# Mutational analysis of a minibinder against a DUF1830 protein

The target was a DUF1830 domain-containing protein from Cyanophyceae.

Target sequence: MEISVLPLVANHATTGLCYYQNATSQVQLLRIRQTLEKVIFPGDRILFHAAPEDTLDIYSSTPTGFMQIDRIACSQLQVIES

Starting binder sequence: QSLERLVERMARAGGSRISREELRDKLRRLRRYVREGNRSRAEVEALAREVGRMAGAPQFAPEILAYLLQ

Predicted starting complex, target first:
Amino acid sequence: MEISVLPLVANHATTGLCYYQNATSQVQLLRIRQTLEKVIFPGDRILFHAAPEDTLDIYSSTPTGFMQIDRIACSQLQVIES
Amino acid sequence: QSLERLVERMARAGGSRISREELRDKLRRLRRYVREGNRSRAEVEALAREVGRMAGAPQFAPEILAYLLQ
């Protein structure tokens, strides 16, 4: 027998507001999991919500294409607010 | 072919993934990035591909590439 009630996971509602700036001279591609995908230009800033255990994958445009240059825990990007 | 026609066709193909205004802005900024930085063909091809994917219109990568290289 196997029916289970999955708990309501309200809690990626423990997501917090995060901030990232592309401080490089290259266009970057940002990914969180498989769902957030943004192309951001040099100097651009982005605000986004993420759980602290999520990671932001950062790919830089290079002469041979995009290459992953970083992976940052979103807990390190949270805006400590107010 | 004008940027406006490309933007219109991409926005229709991608639904509501990205507004026409945001897409136009990104394509103009990308062309400037390409031309001012003398980016390699391979980099420009990758940029065109990813912008198409971001817009929900990956089939437009060749047309985006043509625009970026003008």
């Amino acid at each position: 027998m196997e029916i289970s009630v999955l708990p309501l996971v309200a809690n990626h509602a423990t997501t917090g507001l995060c901030y990232y700036q592309n401080a490089t001279s290259q266009v970057q591609l940002l990914r969180i999991r498989q769902t957030l995908e943004k192309v951001i230009f040099p100097g651009d800033r982005i605000l986004f919500h993420a759980a602290p255990e999520d990671t932001l994958d950062i790919y830089s445009s290079t002469p041979t294409g995009f290459m992953q240059i970083d992976r940052i825990a979103c807990s390190q990007l949270q805006v400590i607010e107010s | 072919q004008s940027l406006e026609r490309l933007v219109e066709r991409m926005a229709r193909a991608g639904g509501s993934r990205i507004s026409r205004e945001e897409l136009r802005d990104k394509l103009r900024r990308l062309r400037r990035y390409v031309r001012e930085g003398n980016r390699s063909r391979a980099e420009v091809e990758a940029l065109a591909r990813e912008v198409g994917r971001m817009a929900g219109a990956p089939q437009f990568a060749p047309e985006i590439l043509a625009y970026l290289l003008q």

All structures and outcomes below are computational predictions, and none was measured in a laboratory.

(1) The mutation E43Y, in helix 3, was expected to reduce affinity greatly. In the starting binder, Glu43 hydrogen-bonded to target Ser61 and lay against Ser61, Thr62 and Pro63. With tyrosine, no reliable binding pose emerged, so the new contacts were unknown, although the ring may have been too bulky for this site. The starting binder remained the parent sequence.

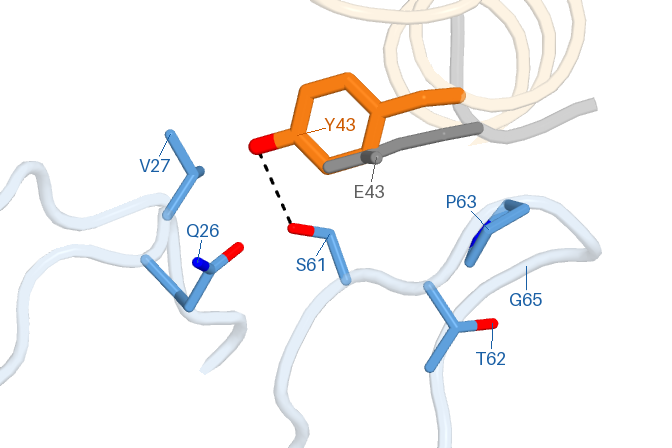
E43Y near target Ser61, Thr62 and Pro63, with the old side chain in gray, the new one in orange and target residues in blue. These views use one predicted model apiece and draw its polar contacts as dashes; the discussion ignores those that don't recur across predictions.

(2) The E50V candidate was predicted to bind better. Glu50, in helix 3, had rested on target Leu29 and Phe66 and formed a salt bridge with target Arg31, but it also lay near the like charge of target Glu37. Valine kept the hydrophobic contacts and removed the charge. Relief of repulsion and a better match to the nonpolar surface probably outweighed the loss of the salt bridge and of some packing by binder Ala42 and Ala46. E50V was carried forward.

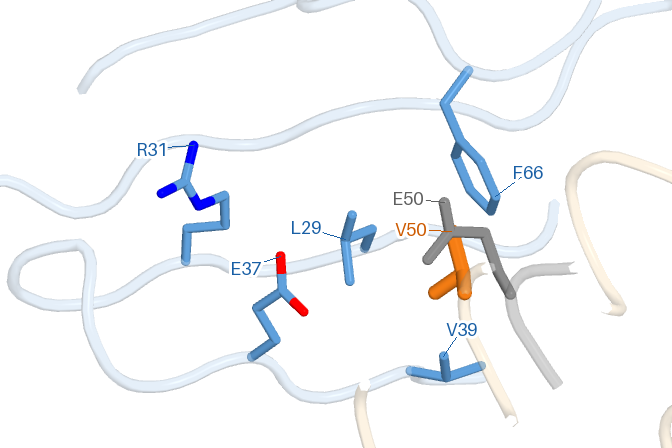
E50V with target Leu29, Arg31, Glu37 and Phe66.

(3) R28V, in helix 2, left predicted affinity essentially unchanged. Neither arginine nor valine made a persistent contact with the target, which probably explained why the position tolerated such different side chains. The mutation was not kept.

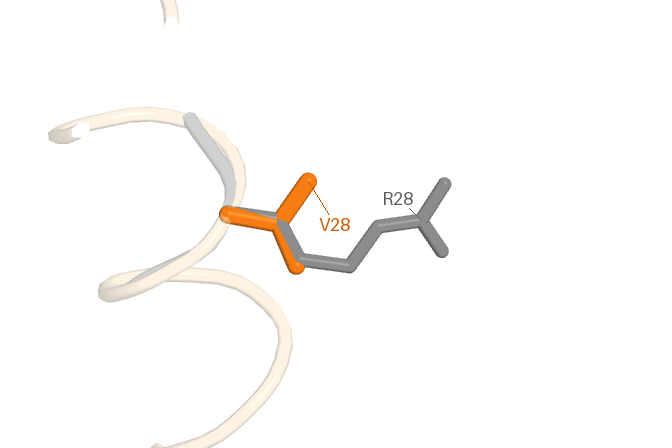
R28V, with no target residue near enough to be drawn.

(4) Together, S40P and F60L were expected to enhance affinity. Ser40, in the loop before helix 3, had hydrogen-bonded to the backbone of target Pro63, whereas Pro40 packed against that residue and may also have stiffened the loop. Binder position 60, in helix 4, had no lasting target contact before or after. The contacts pointed toward the proline, but the contributions of the two mutations were not separated. Both entered the parent sequence.

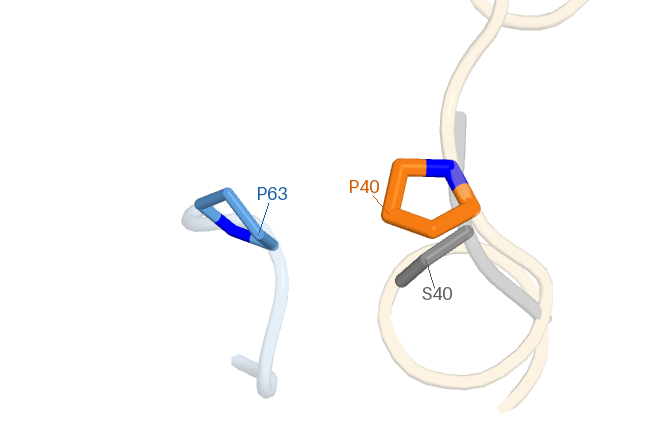
S40P beside target Pro63.

(5) The candidate carrying E43S and L47V in helix 3 was predicted to bind far worse. Ser43 touched target Phe66 but lacked the hydrogen bonds that Glu43 had made to target Ser61 and the Pro63 backbone. Leu47 had covered target Val27 and Phe66, while Val47 only grazed target Leu29. The binder shifted, and its Val50 exchanged target Phe66 for Val39. Shortening both side chains apparently loosened the anchoring of the helix, and the pair was discarded.

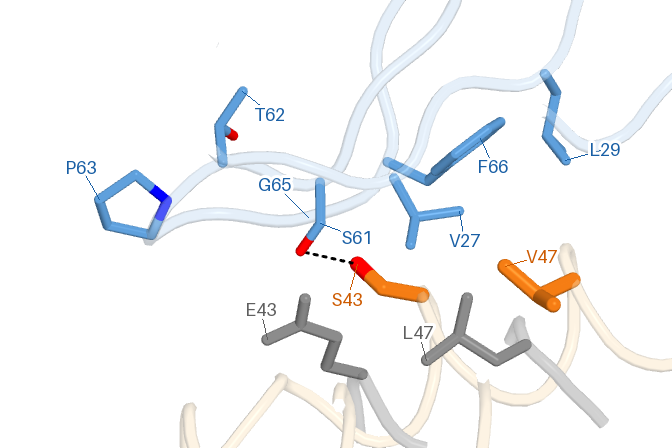
E43S and L47V with target Val27, Leu29, Ser61, Pro63 and Phe66.

(6) E22K combined with E43D was expected to reduce affinity sharply. The charge reversal in helix 2 removed a salt bridge between binder Glu22 and target Lys38. Asp43 still hydrogen-bonded to target Ser61, but it lay against Phe66 in place of Thr62 and Pro63 and lost the backbone hydrogen bond. Binder Pro40, Ala46 and Val50 also lost packing. Conserving the charge at position 43 thus did not preserve the fit in this pair, and neither mutation was retained.

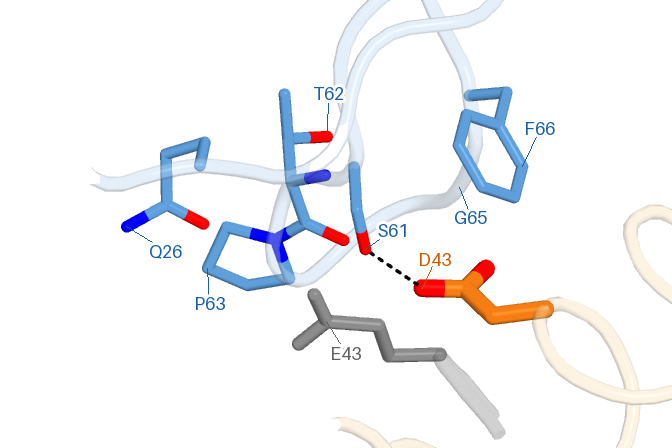
E43D with target Ser61, Thr62, Pro63 and Phe66.

(7) With R29S and A46D, the binder was predicted to bind far worse. In the parent sequence, Arg29 of helix 2 lay on target Phe41 and formed a salt bridge with target Asp44, while Ala46 of helix 3 sat against target Gly65. The candidate could not be placed on the target with confidence. Losing the salt bridge, forcing a carboxylate into a close contact, or both could have been responsible. The parent sequence was unchanged.

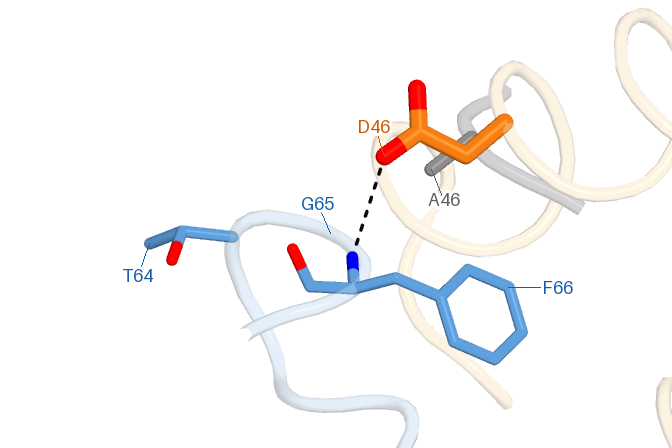
A46D with target Thr64, Gly65 and Phe66.

(8) The helix 2 mutations E22A and K26L were expected to reduce affinity. Ala22 could not maintain the salt bridge to target Lys38. Leu26 kept the contact that lysine had made with target Phe41 and also reached target Val39, and binder Arg39 gained a hydrogen bond to target Gln26. The lost charge pair may have outweighed these gains, although neither mutation was tested alone. The candidate was set aside.

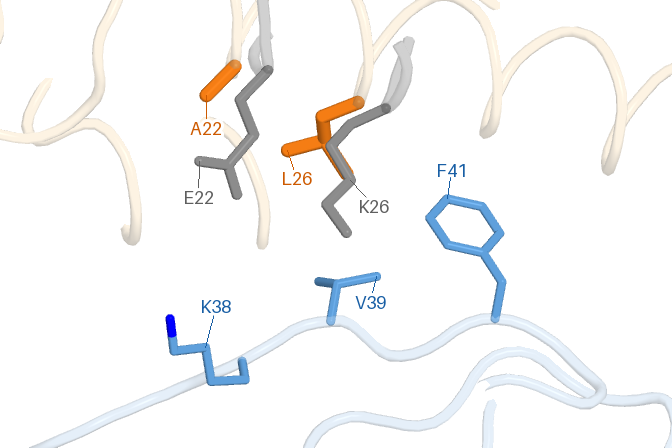
K26L and E22A with target Lys38, Val39 and Phe41.

(9) The A46L candidate was predicted to bind much worse. Alanine had fitted against target Gly65, whereas leucine lay on Phe66. Binder Glu43 lost its packing with target Thr62 and its backbone hydrogen bond to Pro63, and the salt bridge from binder Glu22 to target Lys38 disappeared. This suggested that helix 3 needed a small residue here to approach the target closely. Ala46 was retained.

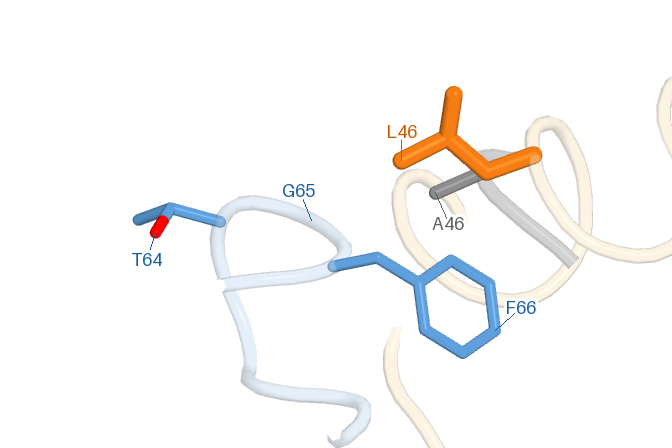
A46L with target Thr64, Gly65 and Phe66.

(10) K26L paired with L47F was expected to enhance affinity. Leu26 again added target Val39 to the contact with Phe41. Phe47 preserved the packing against target Val27 and Phe66 and extended it to Ser61, plausibly because the aromatic ring filled the site more completely. K26L had also appeared in the unfavorable candidate 8, so its partner mutation appeared to matter, but the gain could not be assigned to L47F alone. This candidate became the parent sequence.

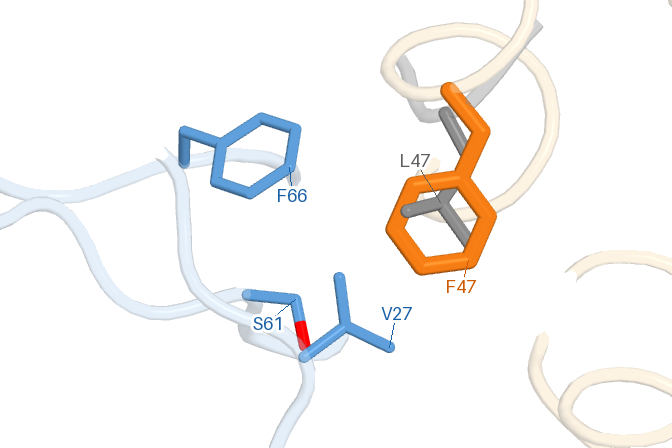
L47F with target Val27, Ser61 and Phe66.

(11) The candidate with L26I and M54I was predicted to bind about as well as the parent sequence. Ile26 only brushed target Phe41 and no longer reached Val39. In helix 3, Ile54 kept methionine's contact with target Glu37 but also lost Val39. The reduced packing did not explain the neutral outcome. Neither mutation was adopted.

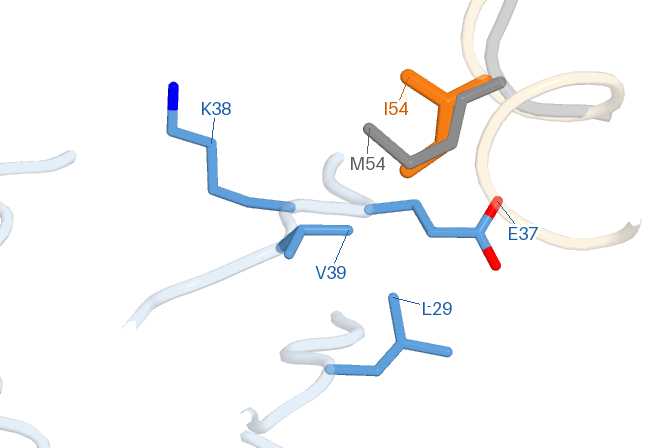
M54I with target Glu37, Lys38 and Val39.

(12) R29S together with E43A was expected to reduce affinity. Ser29 still touched target Phe41 but lost the salt bridge to Asp44. Ala43 kept its packing and backbone hydrogen bond with target Pro63 while giving up Ser61 and Thr62, and binder Leu30 lost contact with target Val27. The surviving backbone bond may have limited the damage from the missing side-chain interactions. The parent sequence was kept.

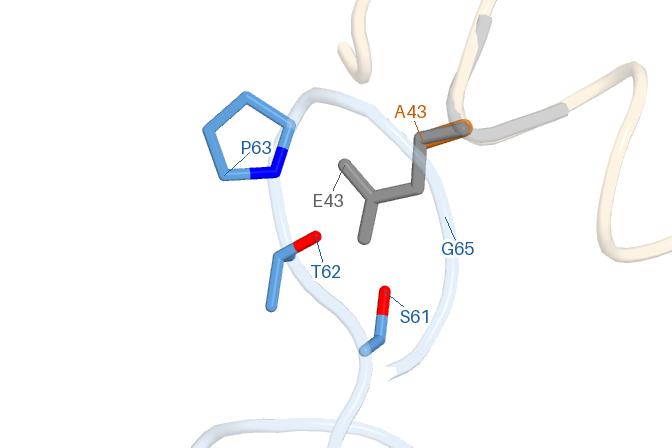
E43A with target Ser61, Thr62 and Pro63.

(13) The combination of E43D and F47G was predicted to bind far worse. Asp43 left target Ser61, Thr62 and Pro63 for a marginal contact with Ser25, and Gly47, lacking a side chain, scarcely reached target Val27. The binder moved to a different pose, in which its Tyr33 no longer hydrogen-bonded to or packed against target Gln26. Helix 3 had probably lost much of what held it in register, and the mutations were dropped.

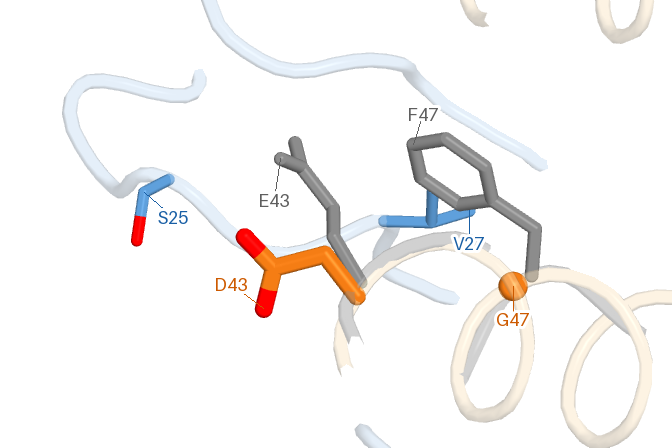
E43D and F47G near target Ser25 and Val27, with the old binder superimposed on the new pose.

(14) A42E was expected to have little effect on affinity. Alanine and glutamate both rested against target Thr64 from the beginning of helix 3. The position probably lay at the rim of the interface, where a longer, charged side chain could extend into solvent. The parent sequence kept alanine.

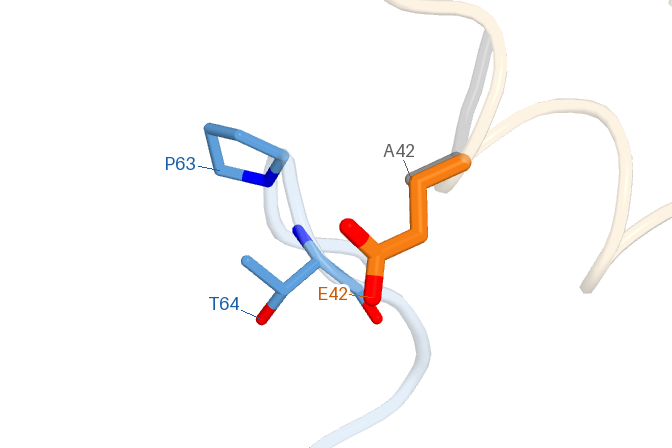
A42E with target Pro63 and Thr64.

(15) The V50Y candidate was predicted to bind worse. Tyrosine maintained the contacts with target Leu29 and Phe66, reached Val39 and hydrogen-bonded to Glu37. However, binder Met54 lost its packing against target Glu37 and Val39, and binder Leu30 lost target Val27. The large ring seemed to gain its contacts at the expense of other binder residues, and Val50 was retained.

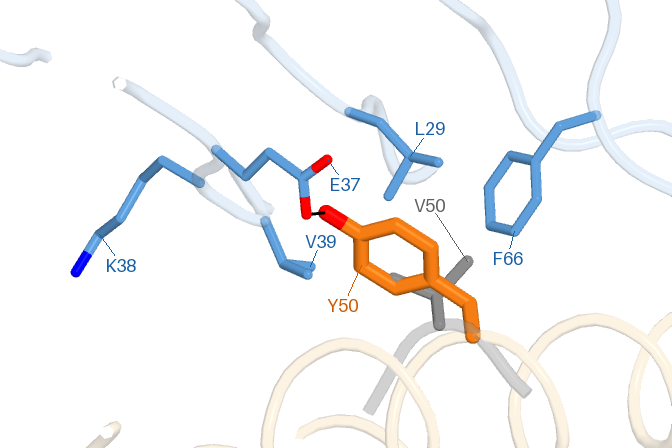
V50Y with target Leu29, Glu37, Val39 and Phe66.

(16) F47T was expected to reduce affinity greatly. Whereas phenylalanine had spanned target Val27, Ser61 and Phe66, threonine made only a glancing contact with Phe66. Binder Tyr33 picked up target Phe41 and Pro42 but lost its hydrogen bond to Gln26, and binder Glu43 no longer packed against target Pro63. The small, polar side chain probably left the hydrophobic site underfilled. The mutation was rejected.

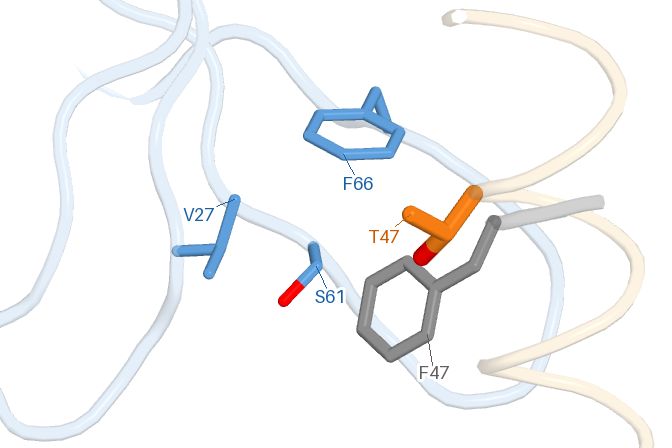
F47T with target Val27, Ser61 and Phe66.

The best design was candidate 10, which carried K26L, S40P, L47F, E50V and F60L. It was predicted to bind far better than the starting binder, and its interface was modelled with confidence.

Final binder sequence: QSLERLVERMARAGGSRISREELRDLLRRLRRYVREGNRPRAEVEAFARVVGRMAGAPQLAPEILAYLLQ

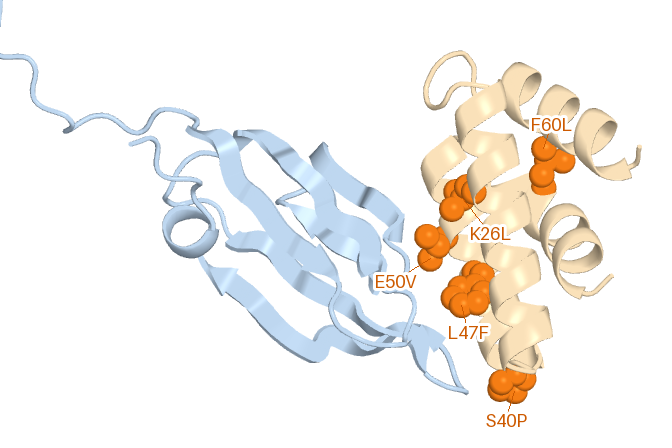
The final complex, with the target in pale blue, the binder in pale orange and the side chains that differ from the start as orange spheres.

Overall, the predictions favored a binder whose helix 3 covered target Val27, Leu29 and Phe66 with nonpolar side chains of suitable size. This meant a large residue such as phenylalanine at position 47 and a compact valine, in preference to glutamate or tyrosine, at position 50. Along target residues Ser61 to Gly65, the favored binder had Glu43 hydrogen-bonding through both side chain and backbone, a small Ala46, and Pro40 in the preceding loop. Farther along helix 3, binder Arg53 paired with target Glu37, and binder Met54 covered target Glu37 and Val39.

On helix 2, the favored design surrounded target Phe41 with Leu26, Arg29 and Leu30. Binder Arg29 also formed a salt bridge with target Asp44, and binder Tyr33 hydrogen-bonded to target Gln26, Ser61 and the Val27 backbone. Support for binder Leu30, Tyr33 and Arg53 came from modelled contacts alone, and Leu26, Pro40, Phe47 and Leu60 were introduced only in paired mutations. Binder positions 28 and 42 tolerated the substitutions tried. The predictions argued against added bulk at positions 46 and 50, small side chains at position 47, and replacement of Glu43, since every candidate lacking that glutamate was expected to bind worse.